# Changing a minibinder against a Mucilaginibacter protein

The target is a protein from Mucilaginibacter annotated as a viral A-type inclusion protein, or possibly one domain of it.

Target sequence: MKKLLAAAIVSMLFFSCADPQKQEKELLDQVIAKHDSVMAKNEQVERANIQLDTLLKTGVLANNDSTATKLIKGQEEAMEKMEDWMHKFDAENKGKSHDAIMAYLTDQKKQIEAIDKDFDAVITATNNYKKSLIKK

The starting binder is an 81-residue minibinder: MSEDDEIEEFLERMERKFERMGKPRMLRRIRRFMRLFRRFRRMMERGELEDPEARRQFRSKFRRMAFLFFFEYKLEKAEKQ

Predicted complex (target, then binder):
């Protein structure tokens, strides 16, 4: 009984000694993958933003259409967050400890996931608005 | 300084960064985009792209690509370690 328990404890210690640089790279890869996914959505939002703004400026949509104006603002805010995030992202992490790098990348992953939610929300709202225009 | 001047200057800074890194594939990619952007600017100056919405869409695309080049540069710089 003691020999089996001691072997189990030793096995857990070996399993817990993961390569810190491998952990950092795996988390960075998740951040990059999410970034790439959001960039595909960015192009769609960008096109919709220009289209709605044009429809307002040319008078096709009413000047006081608060839904269109709110959508345009939300689309621009989401794209600005994405640009700011890309500009500020520190891929090098110079001078940071392993724990500081993991904390930073975890926070950056949360930030890009929040931007992803912002893009999903404005895409959905834009599509619903466009559908309402067709039915009228 | 115009938004197009800002985009071009940003791409030129990125070109110098990739050249210093010795990344010939990345350098060829950014030089290709810079040539396309300069062609776009010349077309606008000559009135050969008259639709305002199309001009905004192309400009937005070039701006977005400039940010992507910067993001890719940071990733490549970190990998050389």
């Amino acid at each position: 009984m003691k020999k089996l328990l001691a072997a189990a404890i030793v096995s857990m210690l070996f399993f817990s000694c993961a390569d810190p640089q491998k952990q950092e790279k795996e988390l960075l890869d998740q951040v990059i993958a999410k970034h790439d996914s959001v960039m595909a959505k960015n192009e769609q939002v960008e096109r919709a933003n220009i289209q709605l703004d044009t429809l307002l400026k040319t008078g096709v949509l009413a000047n006081n259409d608060s839904t269109a104006t709110k959508l345009i603002k939300g689309q621009e805010e989401a794209m600005e967050k994405m640009e700011d995030w890309m500009h500020k992202f520190d891929a090098e992490n110079k001078g940071k400890s392993h724990d500081a790098i993991m904390a930073y990348l975890t926070d950056q992953k949360k930030q890009i996931e929040a931007i992803d939610k912002d893009f999903d929300a404005v895409i959905t709202a834009t599509n619903n608005y466009k559908k309402s225009l067709i039915k009228k | 300084m115009s938004e197009d001047d800002e985009i071009e200057e940003f791409l030129e800074r990125m070109e110098r960064k990739f050249e210093r890194m010795g990344k010939p594939r990345m350098l060829r990619r950014i030089r290709r985009f810079m040539r396309l952007f300069r062609r776009f600017r010349r077309m606008m100056e000559r009135g050969e792209l008259e639709d305002p919405e199309a001009r905004r869409q192309f400009r937005s695309k070039f701006r977005r690509m400039a940010f992507l080049f910067f993001f890719e540069y940071k990733l490549e710089k970190a990998e050389k370690q």

The target's site is mostly helical. One stretch supplies I32, H35, M39, N42, E43, E46, R47, I50, Q51 and T54. Another supplies E83, W85, M86, H87 and K88, then continues into a loop bearing F89, A91 and E92. The binder lays its third helix along this surface.

All structures and binding effects described here are computed, not measured. Each mutant is made from, and compared with, the best design so far.

## F37N and F67L

In simulations of the complex, the F37N, F67L mutant binds more favorably than the starting design. Binder F67 rests only against target E83, whereas leucine also reaches M86 and H87, suggesting a better fit. Binder position 37, in the second helix, has no steady target contact either way, though it may still contribute. Both changes carry forward.

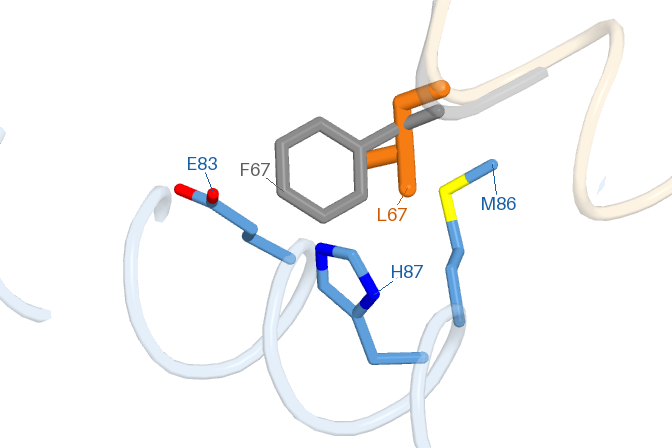
F67L beside target E83, M86 and H87, with the old side chain gray, the new one orange and target residues blue. Throughout, dashed lines are the polar contacts of just the one model drawn; the text counts only contacts that most of the models share.

## R56T and L67A

Owing to R56T and L67A, the modelled complex weakens. Threonine gives up binder R56's contacts, including a salt bridge to target D53 and a hydrogen bond to T54. Alanine keeps target E83 but seems too short to reach M86 and H87. Neither change is kept.

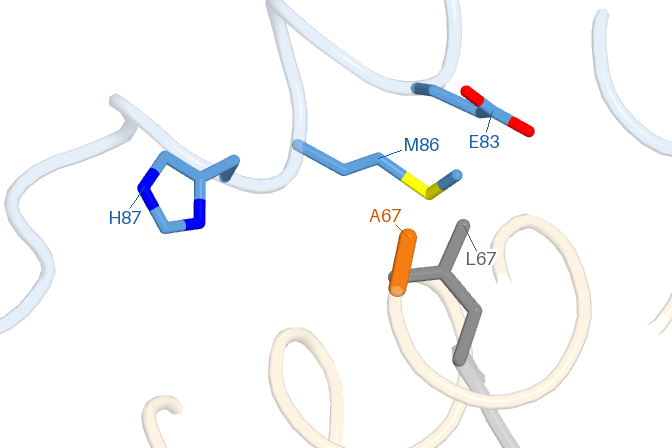
L67A beside target E83, M86 and H87.

## Q57E and L67R

Under Q57E and L67R, predicted binding is far worse. Glutamate lacks the amide donor that lets binder Q57 hydrogen-bond to the backbone of target R47. The new arginine forms a salt bridge with target E83 but leaves M86 and H87, and the charge pair apparently cannot repay these losses.

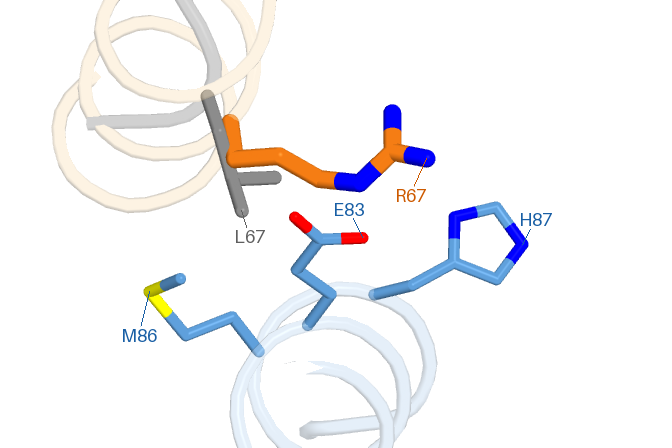
L67R beside target E83, M86 and H87.

## L67Q and L75I

As for L67Q and L75I, the binder is expected to bind far worse. Glutamine hydrogen-bonds to target E83, again at the expense of M86 and H87. Isoleucine keeps target I32 and adds F89, while binder E79 comes near the like-charged target D29. Lost nonpolar packing and repulsion could both matter.

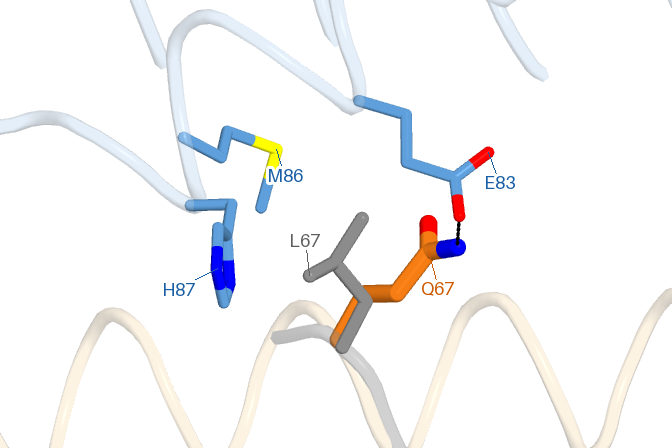
L67Q beside target E83, M86 and H87.

## F71L and L75A

With F71L and L75A, predicted binding goes down sharply. Binder F71 normally nestles among target H35, W85, M86 and F89, with binder L75 against target I32. The mutant cannot be placed reliably, so its contacts are unknown, but shrinking both side chains plausibly removes a hydrophobic anchor.

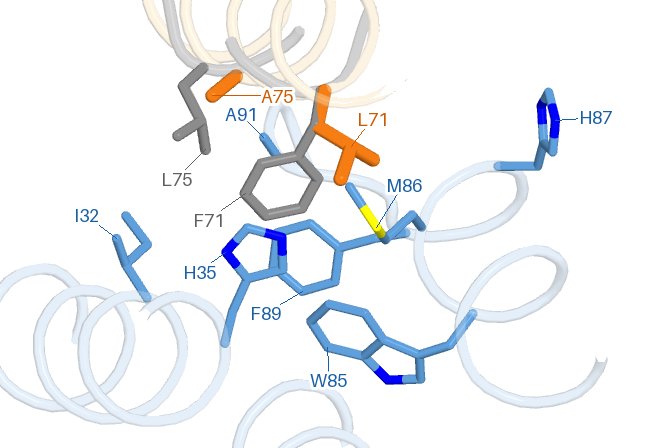
F71L and L75A laid onto the earlier design's pose, near target I32, H35, W85, M86 and F89.

## Q57N and L75K

In simulations, the Q57N, L75K mutant binds far less favorably than the best design so far. Asparagine, one carbon shorter than glutamine, loses target R47 and only grazes I50. Lysine still lies against target I32, but brings a charge to a nonpolar contact, which may be costly.

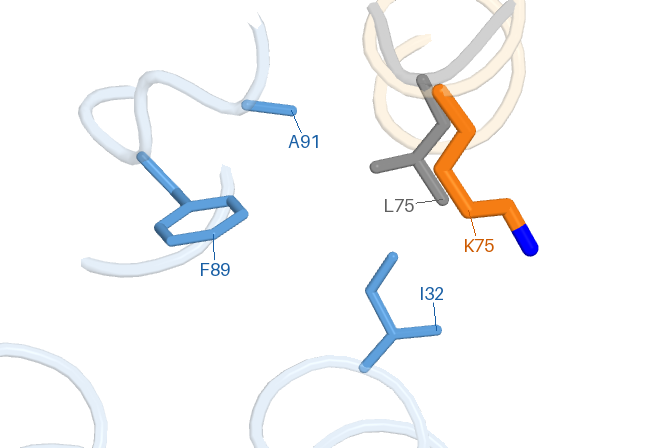
L75K beside target I32, F89 and A91.

## Q57K and K74A

Owing to Q57K and K74A, the modelled complex weakens greatly, leaving no dependable arrangement to inspect. Binder K74 normally hydrogen-bonds to the backbone of target M86, H87 and F89, where a helix ends and exposed carbonyls would welcome a positive charge. Alanine cannot do this, and replacing binder Q57 may also disturb the bond to target R47.

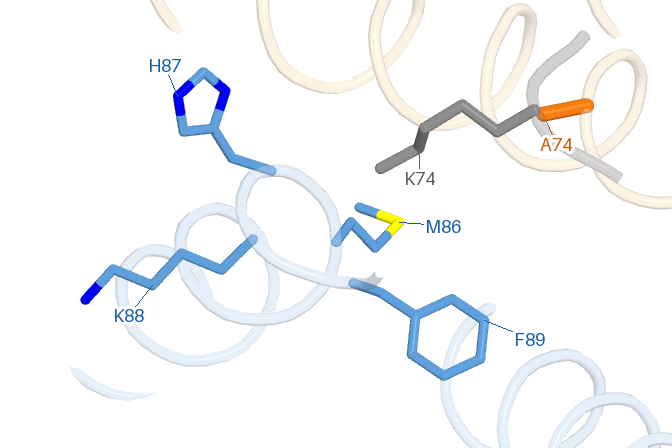
K74A beside target M86, H87, K88 and F89.

## E53M and L75N

Under E53M and L75N, computed binding is far worse. Beforehand, binder E53 touches target Q51 and binder L75 covers target I32. Afterward, the binder's placement is uncertain. Polar asparagine probably suits I32 poorly, but there are no trustworthy new contacts to confirm this.

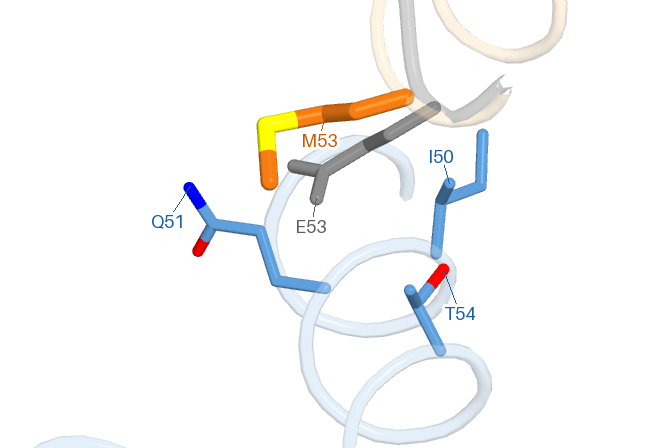
E53M laid onto the earlier design's pose, near target I50, Q51 and T54.

## R64K and F70Y

As for R64K and F70Y, predicted binding ends up far worse. Lysine preserves binder R64's salt bridge to target E46 but not its packing against M39 and E43. Tyrosine meets target H87 as phenylalanine does. Arginine's broad, flat end may therefore matter beyond its charge, although tyrosine's hydroxyl could share the blame.

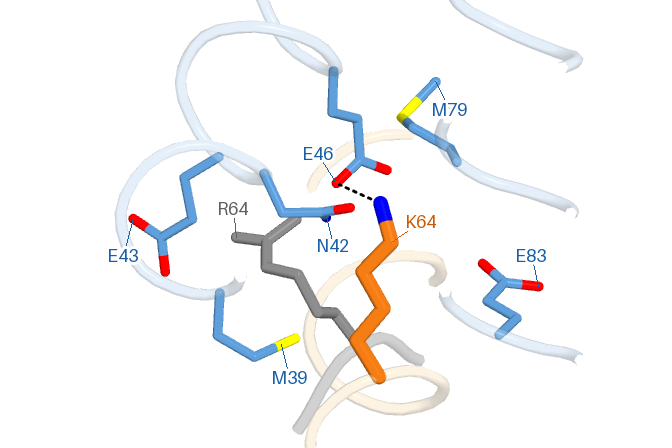
R64K beside target M39, E43 and E46.

## R56Q and S60A

With R56Q and S60A, predicted binding goes up. Glutamine only brushes target I50, surrendering arginine's bonds to target D53 and T54, but also removing a positive charge near target K57. Alanine, like serine, sits against target E46. Less repulsion or alanine's preference for helices might explain the gain. Both changes carry forward.

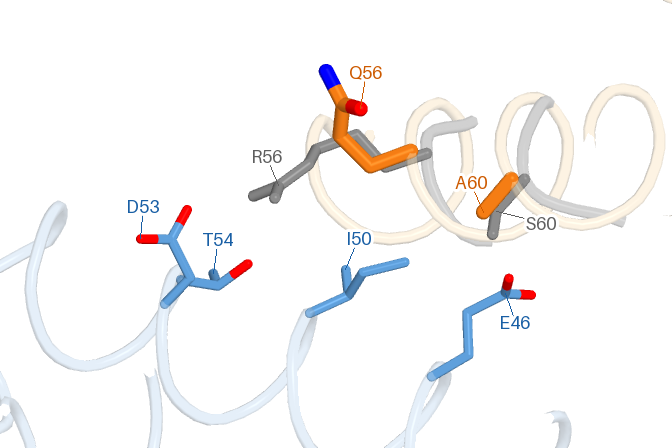
R56Q and S60A beside target E46, I50, D53 and T54.

## M34L and F70E

In simulations, the M34L, F70E mutant binds about as favorably as the best design so far. Glutamate replaces the ring's contact with target H87 by a hydrogen bond, perhaps an even trade. Binder position 34 makes no steady target contact before or after. Neither change is kept.

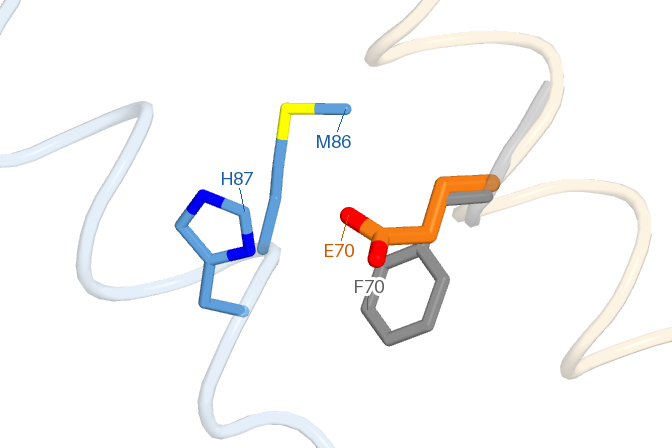
F70E beside target M86 and H87.

## Q57M and F62L

After Q57M and F62L, the modelled complex holds about as well as before. Methionine loses the backbone bond to target R47 but lies along R47, I50 and Q51, so packing may compensate. Binder position 62 stays out of steady contact with the target. Neither change is kept.

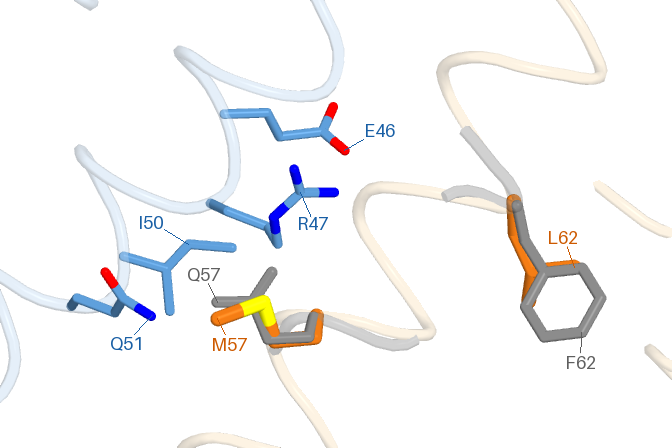
Q57M and F62L, shown with target R47, I50 and Q51.

## A60K and R64Y

Under A60K and R64Y, predicted binding is far worse. Both binder positions lose target E46: lysine finds no steady partner, and tyrosine retains only target M39. New salt bridges form elsewhere, including binder K61 to target E46, while binder Q57 leaves target R47. This suggests the helix shifts into a poorer position.

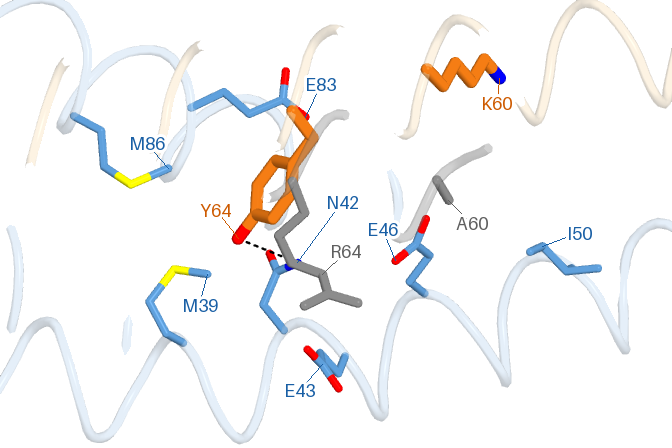
A60K and R64Y beside target M39, E43 and E46.

## Q56R and L67I

As for Q56R and L67I, the binder is expected to bind far worse. The restored arginine merely skims target E76, and isoleucine keeps target E83 and M86 but loses H87. Binder Q57 also loses target R47. Isoleucine branches closer to the backbone than leucine does, which may alter how the helix seats.

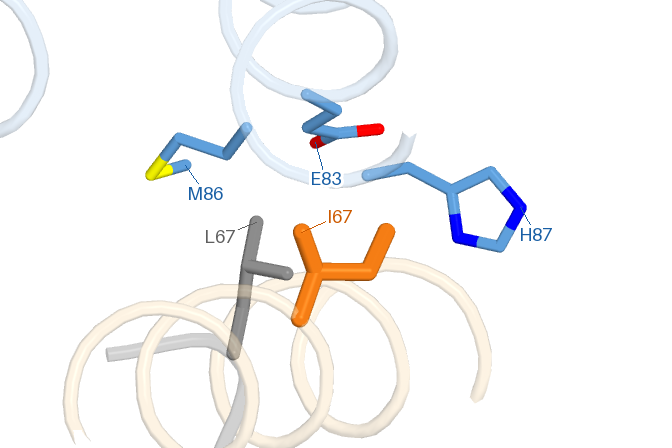
L67I beside target E83, M86 and H87.

## A60S and L67F

With A60S and L67F, predicted binding goes down. Both restore starting residues. Serine still meets target E46, while phenylalanine touches target E83 and H87 but misses M86, and binder Q57 parts from target R47. This supports the alanine and leucine pair without separating their contributions.

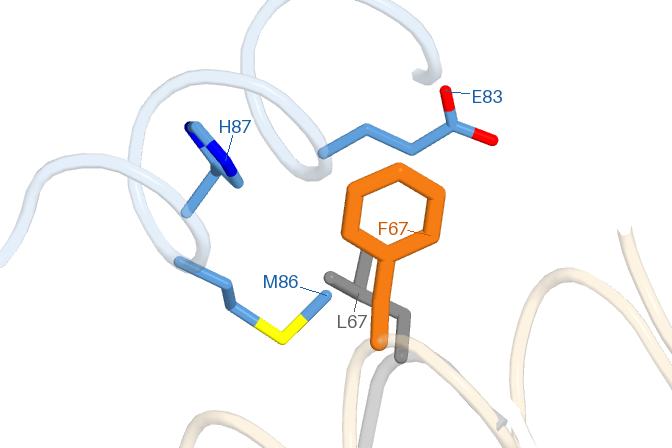
L67F beside target E83, M86 and H87.

## Q57S and A78M

In simulations, the Q57S, A78M mutant binds far less favorably than the best design so far. Serine loses target R47 and scarcely reaches I50. Methionine keeps alanine's contacts with target A91 and E92 and adds L28. Its extra reach either fails to offset the loss or brings a cost of its own.

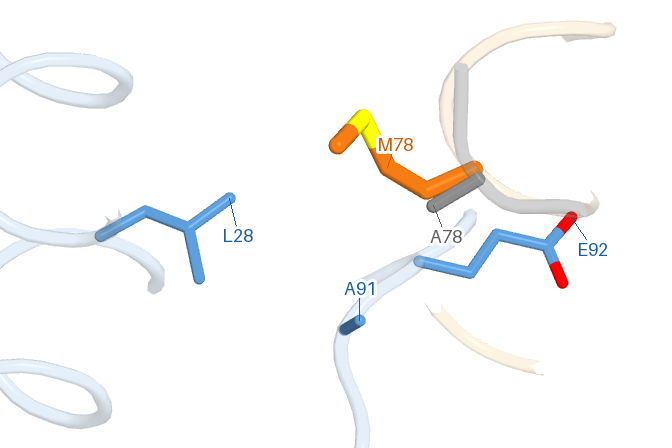
A78M beside target L28, A91 and E92.

## Q57F and E72A

Owing to Q57F and E72A, the modelled complex weakens. Phenylalanine spreads across target E43, R47 and I50 but cannot make glutamine's backbone hydrogen bond, a possible cause. Binder position 72 has no steady target partner either way, so any effect there is probably indirect.

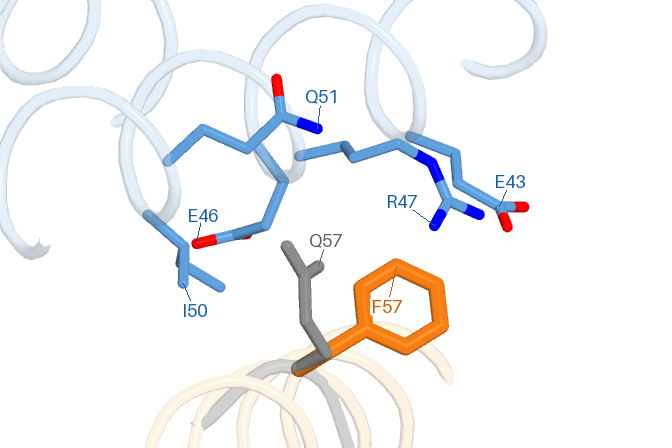
Q57F beside target E43, R47 and I50.

## Q57W and L68D

Under Q57W and L68D, computed binding is far worse. Tryptophan also covers target E43, R47 and I50 without the backbone bond. Binder L68 lightly touches target H35 and M86, whereas aspartate presses against M39, probably a poor setting for a charge. Binder R64 loses target M39, and binder F70 loses target H87.

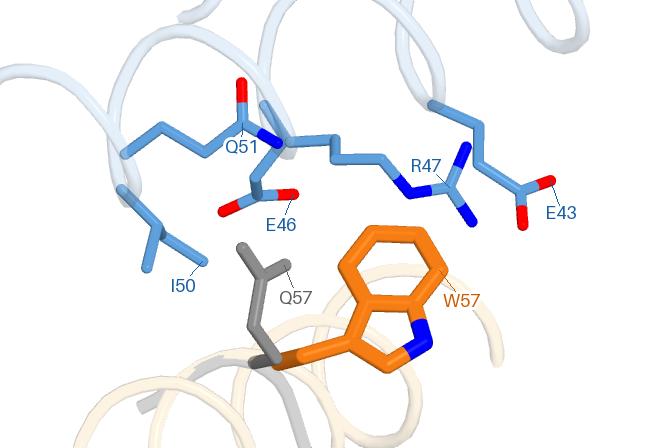
Q57W beside target E43, R47 and I50.

## R63L and Q81H

As for R63L and Q81H, predicted binding ends up worse. Leucine removes binder R63's salt bridge to target E83. At the binder's tail, histidine gains a hydrogen bond to target E92, where glutamine has no steady contact. A bond from a potentially mobile chain end may be worth less than the bridge.

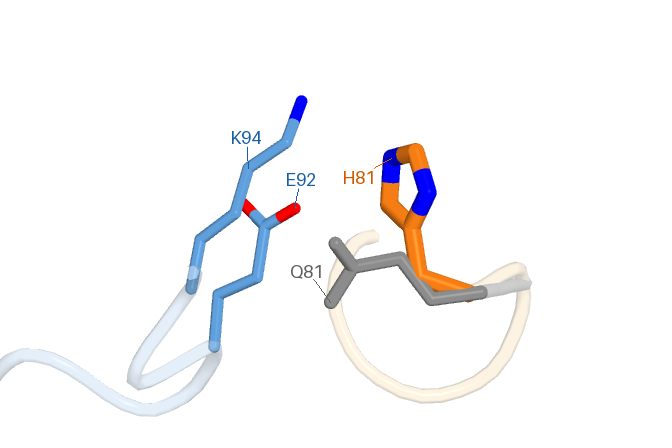
Q81H beside target E92 and K94.

## The resulting design

The best design overall carries F37N, R56Q, S60A and F67L. It is predicted to bind far better than the starting design, and its interface is modelled with confidence.

Final sequence: MSEDDEIEEFLERMERKFERMGKPRMLRRIRRFMRLNRRFRRMMERGELEDPEARQQFRAKFRRMALLFFFEYKLEKAEKQ

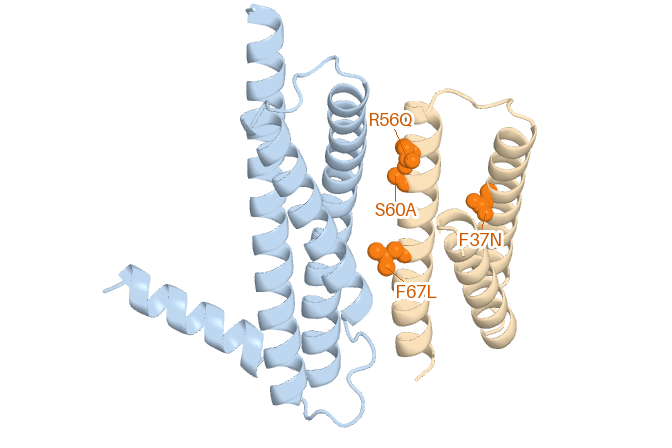
The whole final complex, with the target pale blue, the binder pale orange and side chains that differ from the start as orange spheres.

## What this target wants from a binder

The predictions favor a helix with well-fitted nonpolar side chains flanked by specific polar contacts. Because the changes come in pairs, preferences at single positions are inferences.

The nonpolar core appears to need leucine at binder position 67, spanning target E83, M86 and H87. Binder F71 supplies a ring among target H35, W85, M86 and F89, and binder L75 covers target I32. Around them, the predictions favor binder R63 and R64 pairing with target E83 and E46 respectively, and binder K74 bonding to the target's backbone. Binder position 57 suits a long, flexible, neutral side chain, glutamine or methionine, against target R47 and I50. Neutral Q56 and small A60 in the binder are favored together, while position 70 seems to accept phenylalanine or glutamate.

Predicted binding suffers in mutants that replace binder L67, shrink F71, put polar or charged residues at 68 or 75, or put short, charged or aromatic ones at 57. It also falls in those that give up R63, R64 or K74. Even conservative changes deserve caution here, and an added contact does not by itself mean better predicted binding.